# Reading a nanobody interface on an NYN domain-containing protein

The starting design was a 116-residue nanobody that lay across a helix, a strand and a loop of its target, an NYN domain-containing protein.

Target sequence: MAAVAQSVKLAVLIDADNTSPNAVCFILAEIAKFGTASVKRAYGDWTSPGLNRWKTPLLENSIQPMQQFAYTTGKNPTDSAMIIDAMDLLYSKNFDGFCIVSSDSDFTRLASRIRESGLVVYGCGERKTPKSFVTACDRFIYVENLMPTTEAARPVGSDGPSSAAGLSASVW

Starting nanobody: EVQLVESGGGLVQPGRSLTLSCAASGFTFDDSPMGWYRQAPGKQRELVAAIGGRSTNYADSVKGRFTISRDNAKNSIYLQMNSLRPEDTALYYCAAVDGGISSIYWGQGTQVTVSS

All structures and binding outcomes here were computational estimates, and none was measured. Numbering ran sequentially along each chain, without an antibody scheme.

The nanobody's CDR2 paired backbone to backbone with target Gln67, Phe69 and Tyr71. Its framework met the helix, with Tyr37 against target Ile84 and Arg45 in a salt bridge with target Asp88. From CDR3, Val97, Ile101 and Ile104 gathered around target Met87. Each step mutated the current lead, the best nanobody up to that point.

## Step 1: Gln54, Ala97, Tyr101

The variant with glutamine in place of Arg54, alanine in place of Val97 and tyrosine in place of Ile101 was predicted to underperform the starting design. Arg54 had rested on target Thr72 and Pro77, while both aliphatic residues had touched target Met87. Disturbed hydrophobic packing was a plausible cause, but no reliable pose emerged to show it.

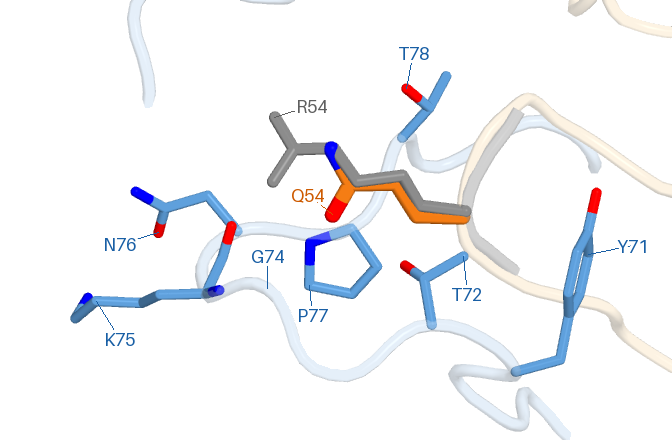
Glutamine (orange) in place of Arg54 (gray), overlaid on the earlier pose near target Tyr71, Thr72 and Pro77 (blue). Throughout, dashed lines are the polar contacts of just the one model drawn; the text follows the consensus of the predictions, so the two can differ.

## Step 2: Tyr54, Ala55, Glu101

The predicted effect on binding of tyrosine in place of Arg54, alanine in place of Ser55 and glutamate in place of Ile101 was negative. Ser55 had hydrogen-bonded to the backbone of target Thr78, which alanine's side chain could not do. Glutamate may also have sat poorly among target Ile83, Met87 and Leu110, though the new arrangement was uncertain.

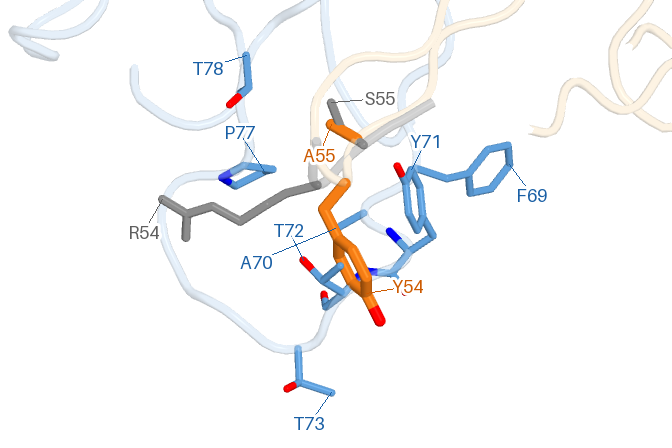
Tyrosine and alanine in place of Arg54 and Ser55, overlaid on the earlier pose near target Tyr71 and Thr78.

## Step 3: Ile53, Leu102, Leu103

A variant with isoleucine in place of Gly53 and leucines in place of Ser102 and Ser103 was compared with the starting design. Its computed binding was worse. Gly53 and Ser103 had only grazed the target, and the Ser102 backbone had hydrogen-bonded to target Arg113. Added bulk might have distorted either loop, but the complex could not be modelled confidently.

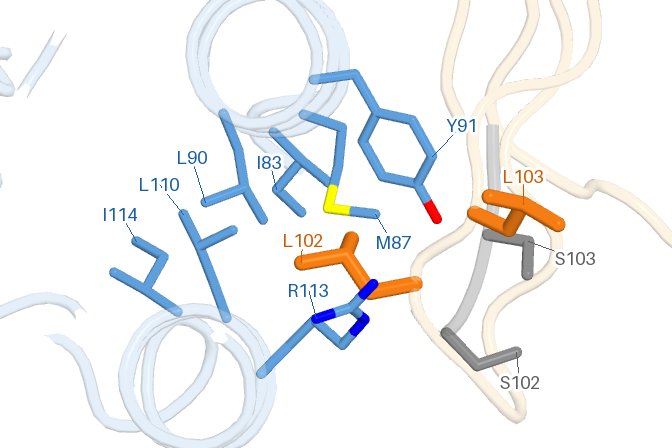
Leucines in place of Ser102 and Ser103, overlaid on the earlier pose near target Tyr91 and Arg113.

## Step 4: Thr102

Introducing threonine in place of Ser102 gave an improvement in predicted binding, and this variant became the current lead. The residue's backbone kept its hydrogen bond to target Arg113 and added one to target Tyr91, although binder Arg54 lost its packing on target Pro77. The branched threonine may have helped by steadying the CDR3 backbone.

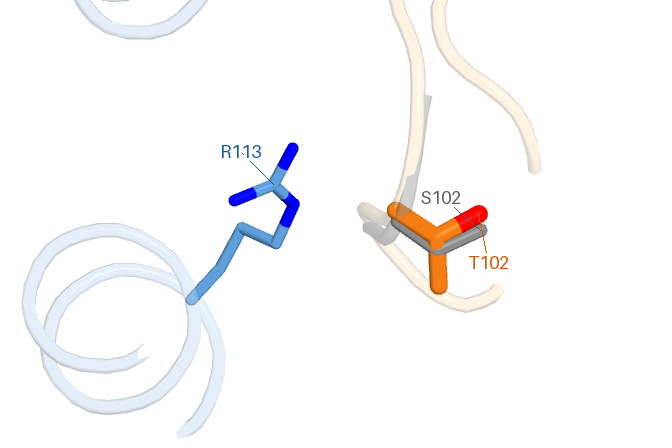
Threonine in place of Ser102, beside target Arg113.

## Step 5: Asp51

The expected effect on affinity of aspartate in place of Ile51 was detrimental. Isoleucine had merely brushed target Ser80, and the variant had no dependable pose, so contacts explained little. A charge here may have unsettled the nanobody's own packing beneath CDR2.

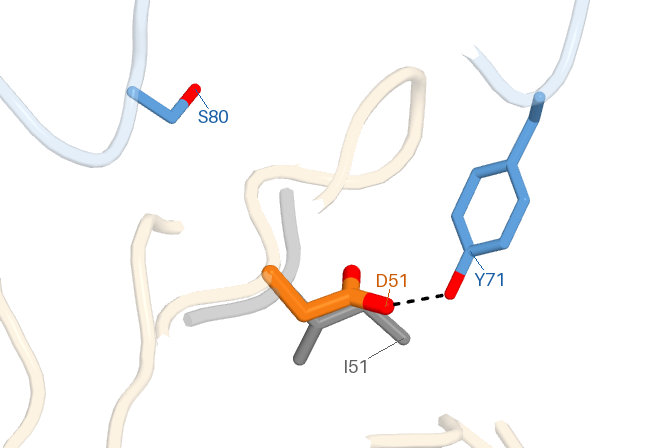
Aspartate in place of Ile51, near target Tyr71 and Ser80.

## Step 6: Leu104

In the modelled complex, leucine in place of Ile104 was an affinity-neutral mutation. Both side chains lay against target Met87, Asp88 and Tyr91, and leucine added a backbone hydrogen bond to that tyrosine without evident benefit. The site seemed to accept either aliphatic shape, and the current lead kept isoleucine.

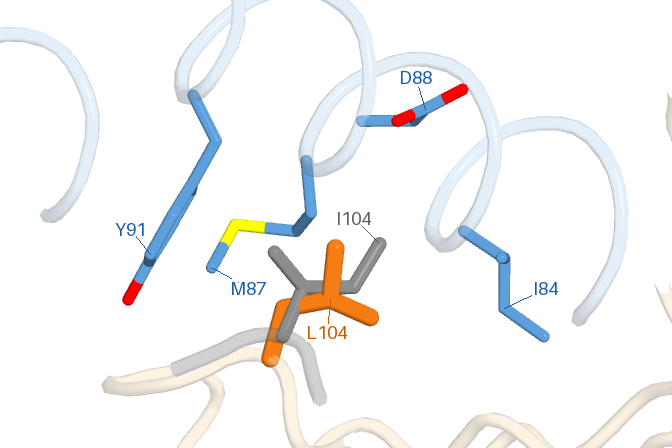
Leucine in place of Ile104, with target Met87, Asp88 and Tyr91.

## Step 7: Leu55, Ile56, Leu57

With leucine in place of Ser55, isoleucine in place of Thr56 and leucine in place of Asn57, predicted binding fell far below that of the current lead. Thr56 had paired with the backbone of target Phe69, and Asn57 had hydrogen-bonded to target Gln68. No convincing pose was found, but a wholly hydrophobic stretch probably suited this partly polar surface badly.

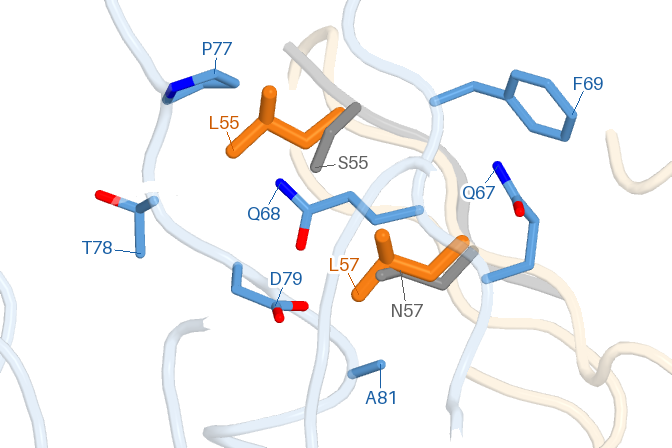
Leucines in place of Ser55 and Asn57, overlaid on the earlier pose near target Gln68 and Ala81.

## Step 8: Glu101, Ile103

The computed effect on binding of glutamate in place of Ile101 and isoleucine in place of Ser103 was strongly negative. Ile101 had nestled among target Ile83, Met87 and Leu110, whereas Ser103 had been peripheral. The cost of burying a carboxylate was a likely explanation, although the pose was unresolved and neither mutation was tested alone.

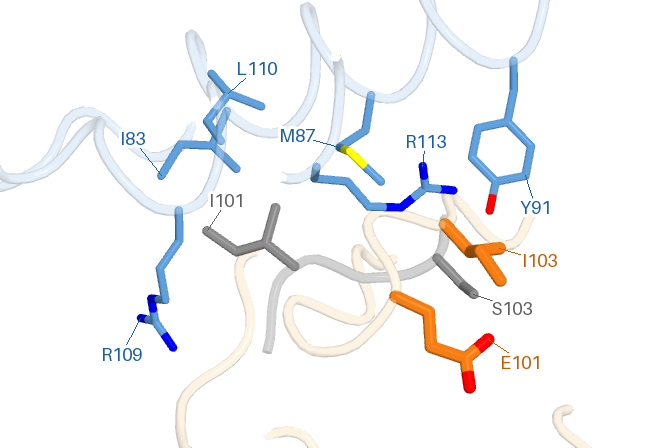
Glutamate and isoleucine in place of Ile101 and Ser103, overlaid on the earlier pose near target Met87 and Leu110.

## Step 9: Ile33, His55, Arg103

Isoleucine in place of Pro33, histidine in place of Ser55 and arginine in place of Ser103 were weighed together against the current lead. Predicted binding was far better, and all three were carried forward.

Proline had touched target Ser80 and Ile83, while isoleucine covered target Ile83 and Ile84, plausibly a better hydrophobic match. Where Ser55 had made only glancing contact in the preceding lead, histidine leaned on target Gln68 and hydrogen-bonded to the backbone of target Asp79. Arg103 stayed at the margin, and binder Asn57 gained a hydrogen bond to the backbone of target Ala81. This step alone could not apportion the credit.

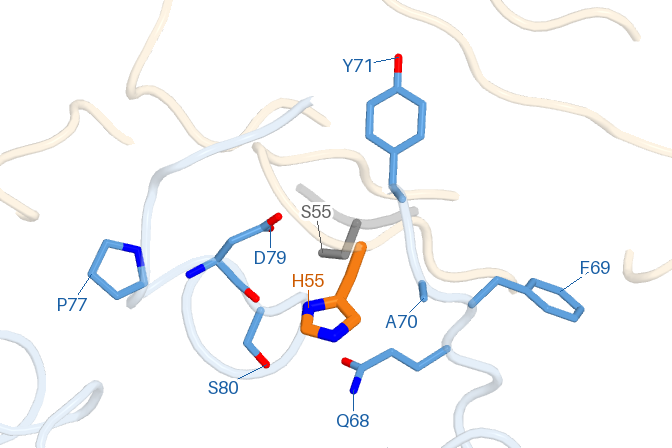
Histidine in place of Ser55, with target Gln68 and Asp79.

## Step 10: Met51, Asp57, Gly103

Putting methionine in place of Ile51, aspartate in place of Asn57 and glycine in place of Arg103 brought a steep decline in predicted binding. Methionine lost the contact that Ile51 had by then made with target Tyr71. Aspartate still bonded to target Gln68 but lost the hydrogen bond to the backbone of target Gln67, and it came close to target Asp79, suggesting charge repulsion. Position 103 hardly met the target either way.

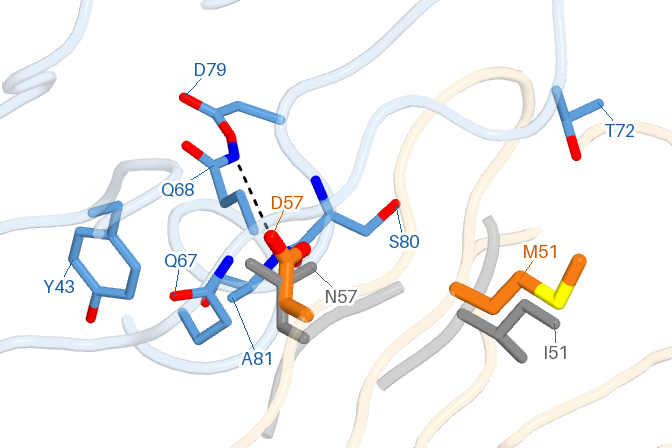
Methionine and aspartate in place of Ile51 and Asn57, near target Gln68 and Asp79.

## Step 11: Ser35, Asn52

The expected effect on affinity of serine in place of Gly35 and asparagine in place of Gly52 was severely detrimental. The glycines had lightly touched target Ile84 and Tyr71, respectively. There may have been little room for side chains, though without a trustworthy pose this remained a guess.

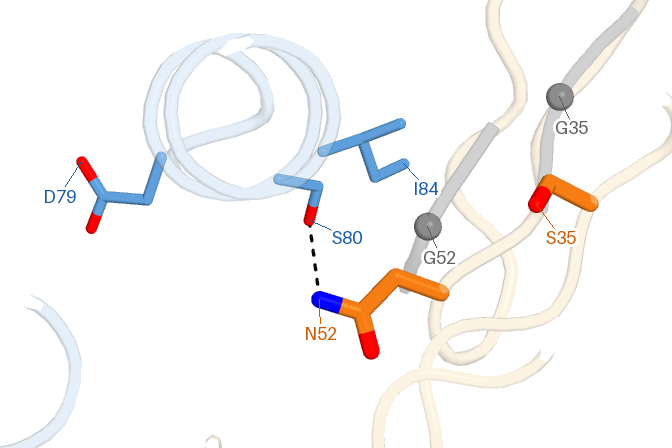
Serine and asparagine in place of Gly35 and Gly52, near target Ser80 and Ile84.

## Step 12: Phe51, Lys54, Pro102

For the bound nanobody, phenylalanine in place of Ile51, lysine in place of Arg54 and proline in place of Thr102 were predicted to reduce affinity sharply. In the current lead, Ile51 lay on target Tyr71, Arg54 formed a salt bridge with target Asp106, and the Thr102 backbone bonded to target Arg113. The variant could not be placed reliably. Proline might have bent CDR3, or phenylalanine crowded CDR2.

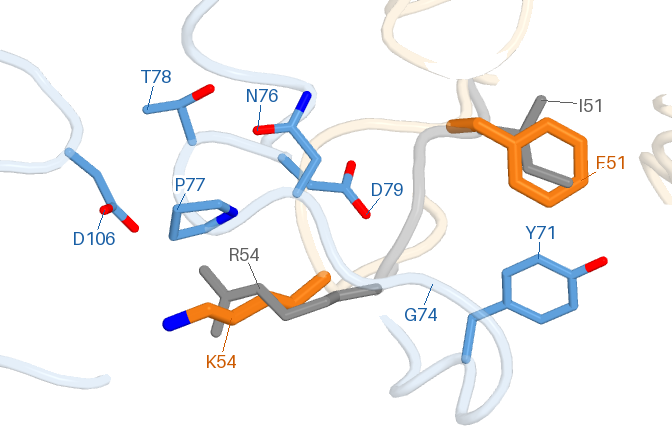
Phenylalanine and lysine in place of Ile51 and Arg54, overlaid on the earlier pose near target Tyr71 and Asp106.

## Step 13: Ser103

The variant with serine in place of Arg103 paralleled the current lead in predicted binding. Arginine had only skimmed target Met87 and Tyr91. Serine hydrogen-bonded to that tyrosine, and binder Ile33 gained contact with target Asp79, with no net advantage. Arg103 was retained, but it had probably contributed little to step 9.

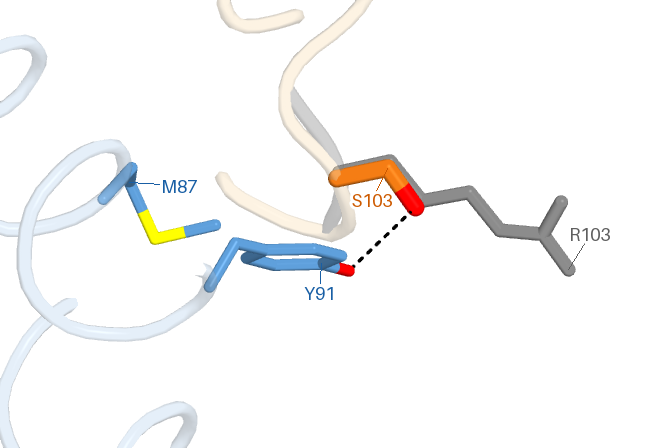
Serine in place of Arg103, beside target Met87 and Tyr91.

## Step 14: Gly54, Ser55

The modelled effect on binding of glycine in place of Arg54 and serine in place of His55 was positive, and both entered the current lead. The salt bridge to target Asp106 disappeared, but Gly54 kept the backbone pairing with target Tyr71 and extended it to target Thr72. Serine traded histidine's contacts for packing against target Pro77 and a hydrogen bond to the backbone of target Thr78.

Elsewhere, binder Leu47 reached target Ile84, binder Asn57 lost its hydrogen bond to target Gln68, and the backbone bond to target Arg109 passed from binder Gly99 to Gly100. Together, the smaller residues may have let CDR2 follow the target loop more closely.

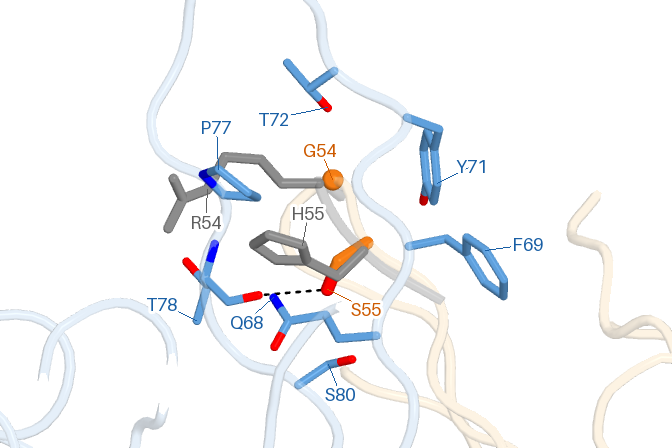
Glycine and serine in place of Arg54 and His55, with target Tyr71, Thr72, Pro77 and Thr78.

## Step 15: Met35, Asn55

Methionine in place of Gly35 and asparagine in place of Ser55 were set against the current lead. Computed binding was far worse. Gly35 had sat just within reach of target Ile84, and Ser55 had engaged target Pro77 and Thr78. Since an earlier lead had accommodated histidine at 55, crowding by methionine seemed the likelier cause, but no firm pose confirmed it.

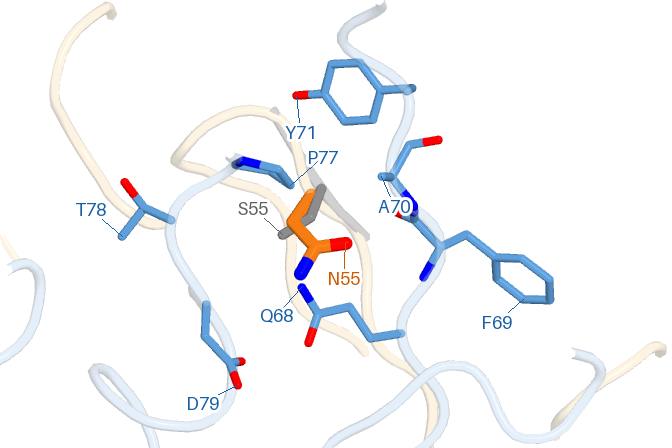
Asparagine in place of Ser55, overlaid on the earlier pose near target Pro77 and Thr78.

## Step 16: Phe56

Introducing phenylalanine in place of Thr56 produced a decline in predicted binding. The backbone pairing with target Phe69 and the contact with target Tyr71 survived, and the new residue also packed against target Phe69. Meanwhile, the bond to target Arg109 moved back from binder Gly100 to Gly99. These contacts did not explain the loss.

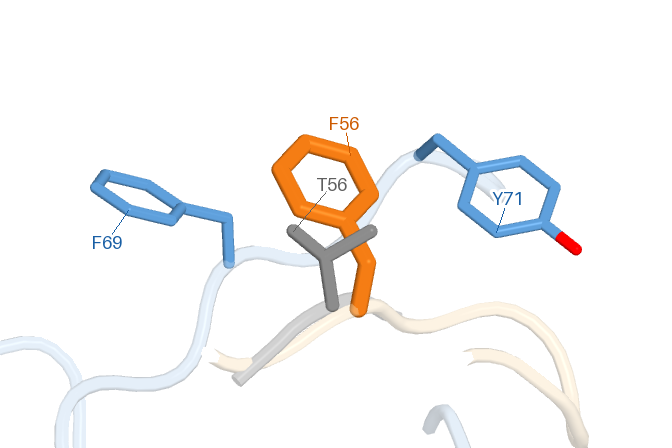
Phenylalanine in place of Thr56, beside target Phe69 and Tyr71.

## Step 17: Pro33, Tyr101, Ser103

The expected effect on affinity of proline in place of Ile33, tyrosine in place of Ile101 and serine in place of Arg103 was heavily detrimental. Position 33 lost target Ile84, and position 101 lost target Met87. Binder Gly54 also lost its backbone pairing with target Thr72, although binder Asn57 regained its bond to target Gln68. Serine at 103 had been neutral alone, so poorer packing on the helix was the more plausible cause.

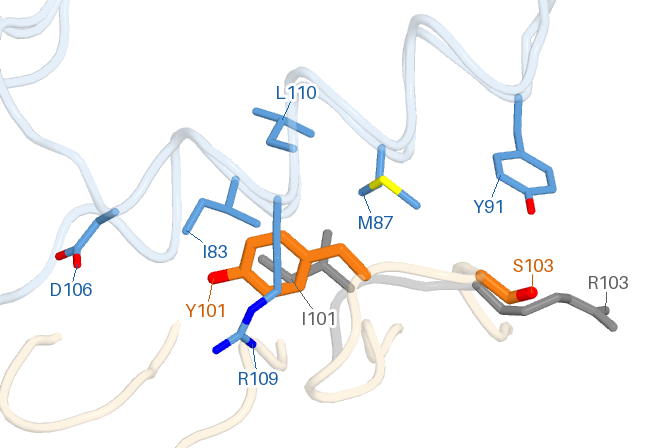
Tyrosine and serine in place of Ile101 and Arg103, with target Ile83, Met87 and Tyr91.

## The resulting design and the target's preferences

The best design overall came from step 14, and its predicted binding was far better than that of the start, with a confidently modelled interface. It carried isoleucine in place of Pro33, glycine in place of Arg54, threonine in place of Ser102 and arginine in place of Ser103.

Final nanobody: EVQLVESGGGLVQPGRSLTLSCAASGFTFDDSIMGWYRQAPGKQRELVAAIGGGSTNYADSVKGRFTISRDNAKNSIYLQMNSLRPEDTALYYCAAVDGGITRIYWGQGTQVTVSS

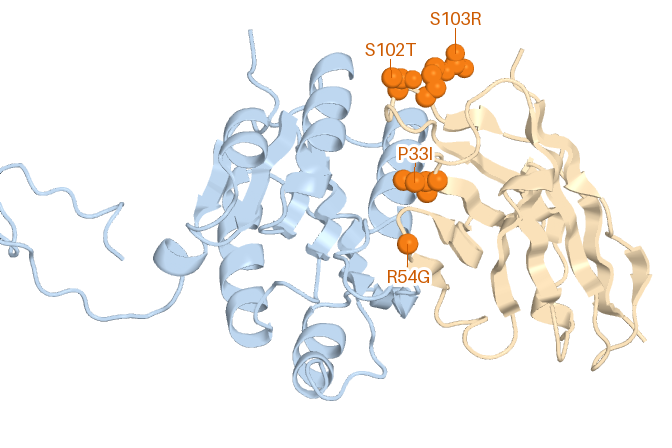
The final complex, with the target pale blue, the nanobody pale orange and the side chains that differed from the start as orange spheres.

The predictions favored aliphatic side chains over the helical patch formed by target Ile83, Ile84 and Met87. Binder Ile33, Val97 and Ile101 supplied them, along with isoleucine or leucine at 104. Framework Tyr37, Arg45, Leu47 and Trp106 met the same helix but were never varied. Threonine at 102 was the only mutation shown to help on its own, while position 103 accepted arginine or serine.

Along the target's strand and loop, the predictions favored backbone pairing through binder positions 54, 56 and 58, with compact or polar residues in the run Gly54, Ser55, Thr56 and Asn57. They disfavored aspartate at 51 and phenylalanine at 56, each tested alone. On the weaker evidence of combined mutations, they also argued against glutamate or tyrosine at 101, a negative charge at 57 near target Asp79, an entirely hydrophobic stretch from 55 to 57, and larger residues in place of the binder's glycines at 35, 52 and 53.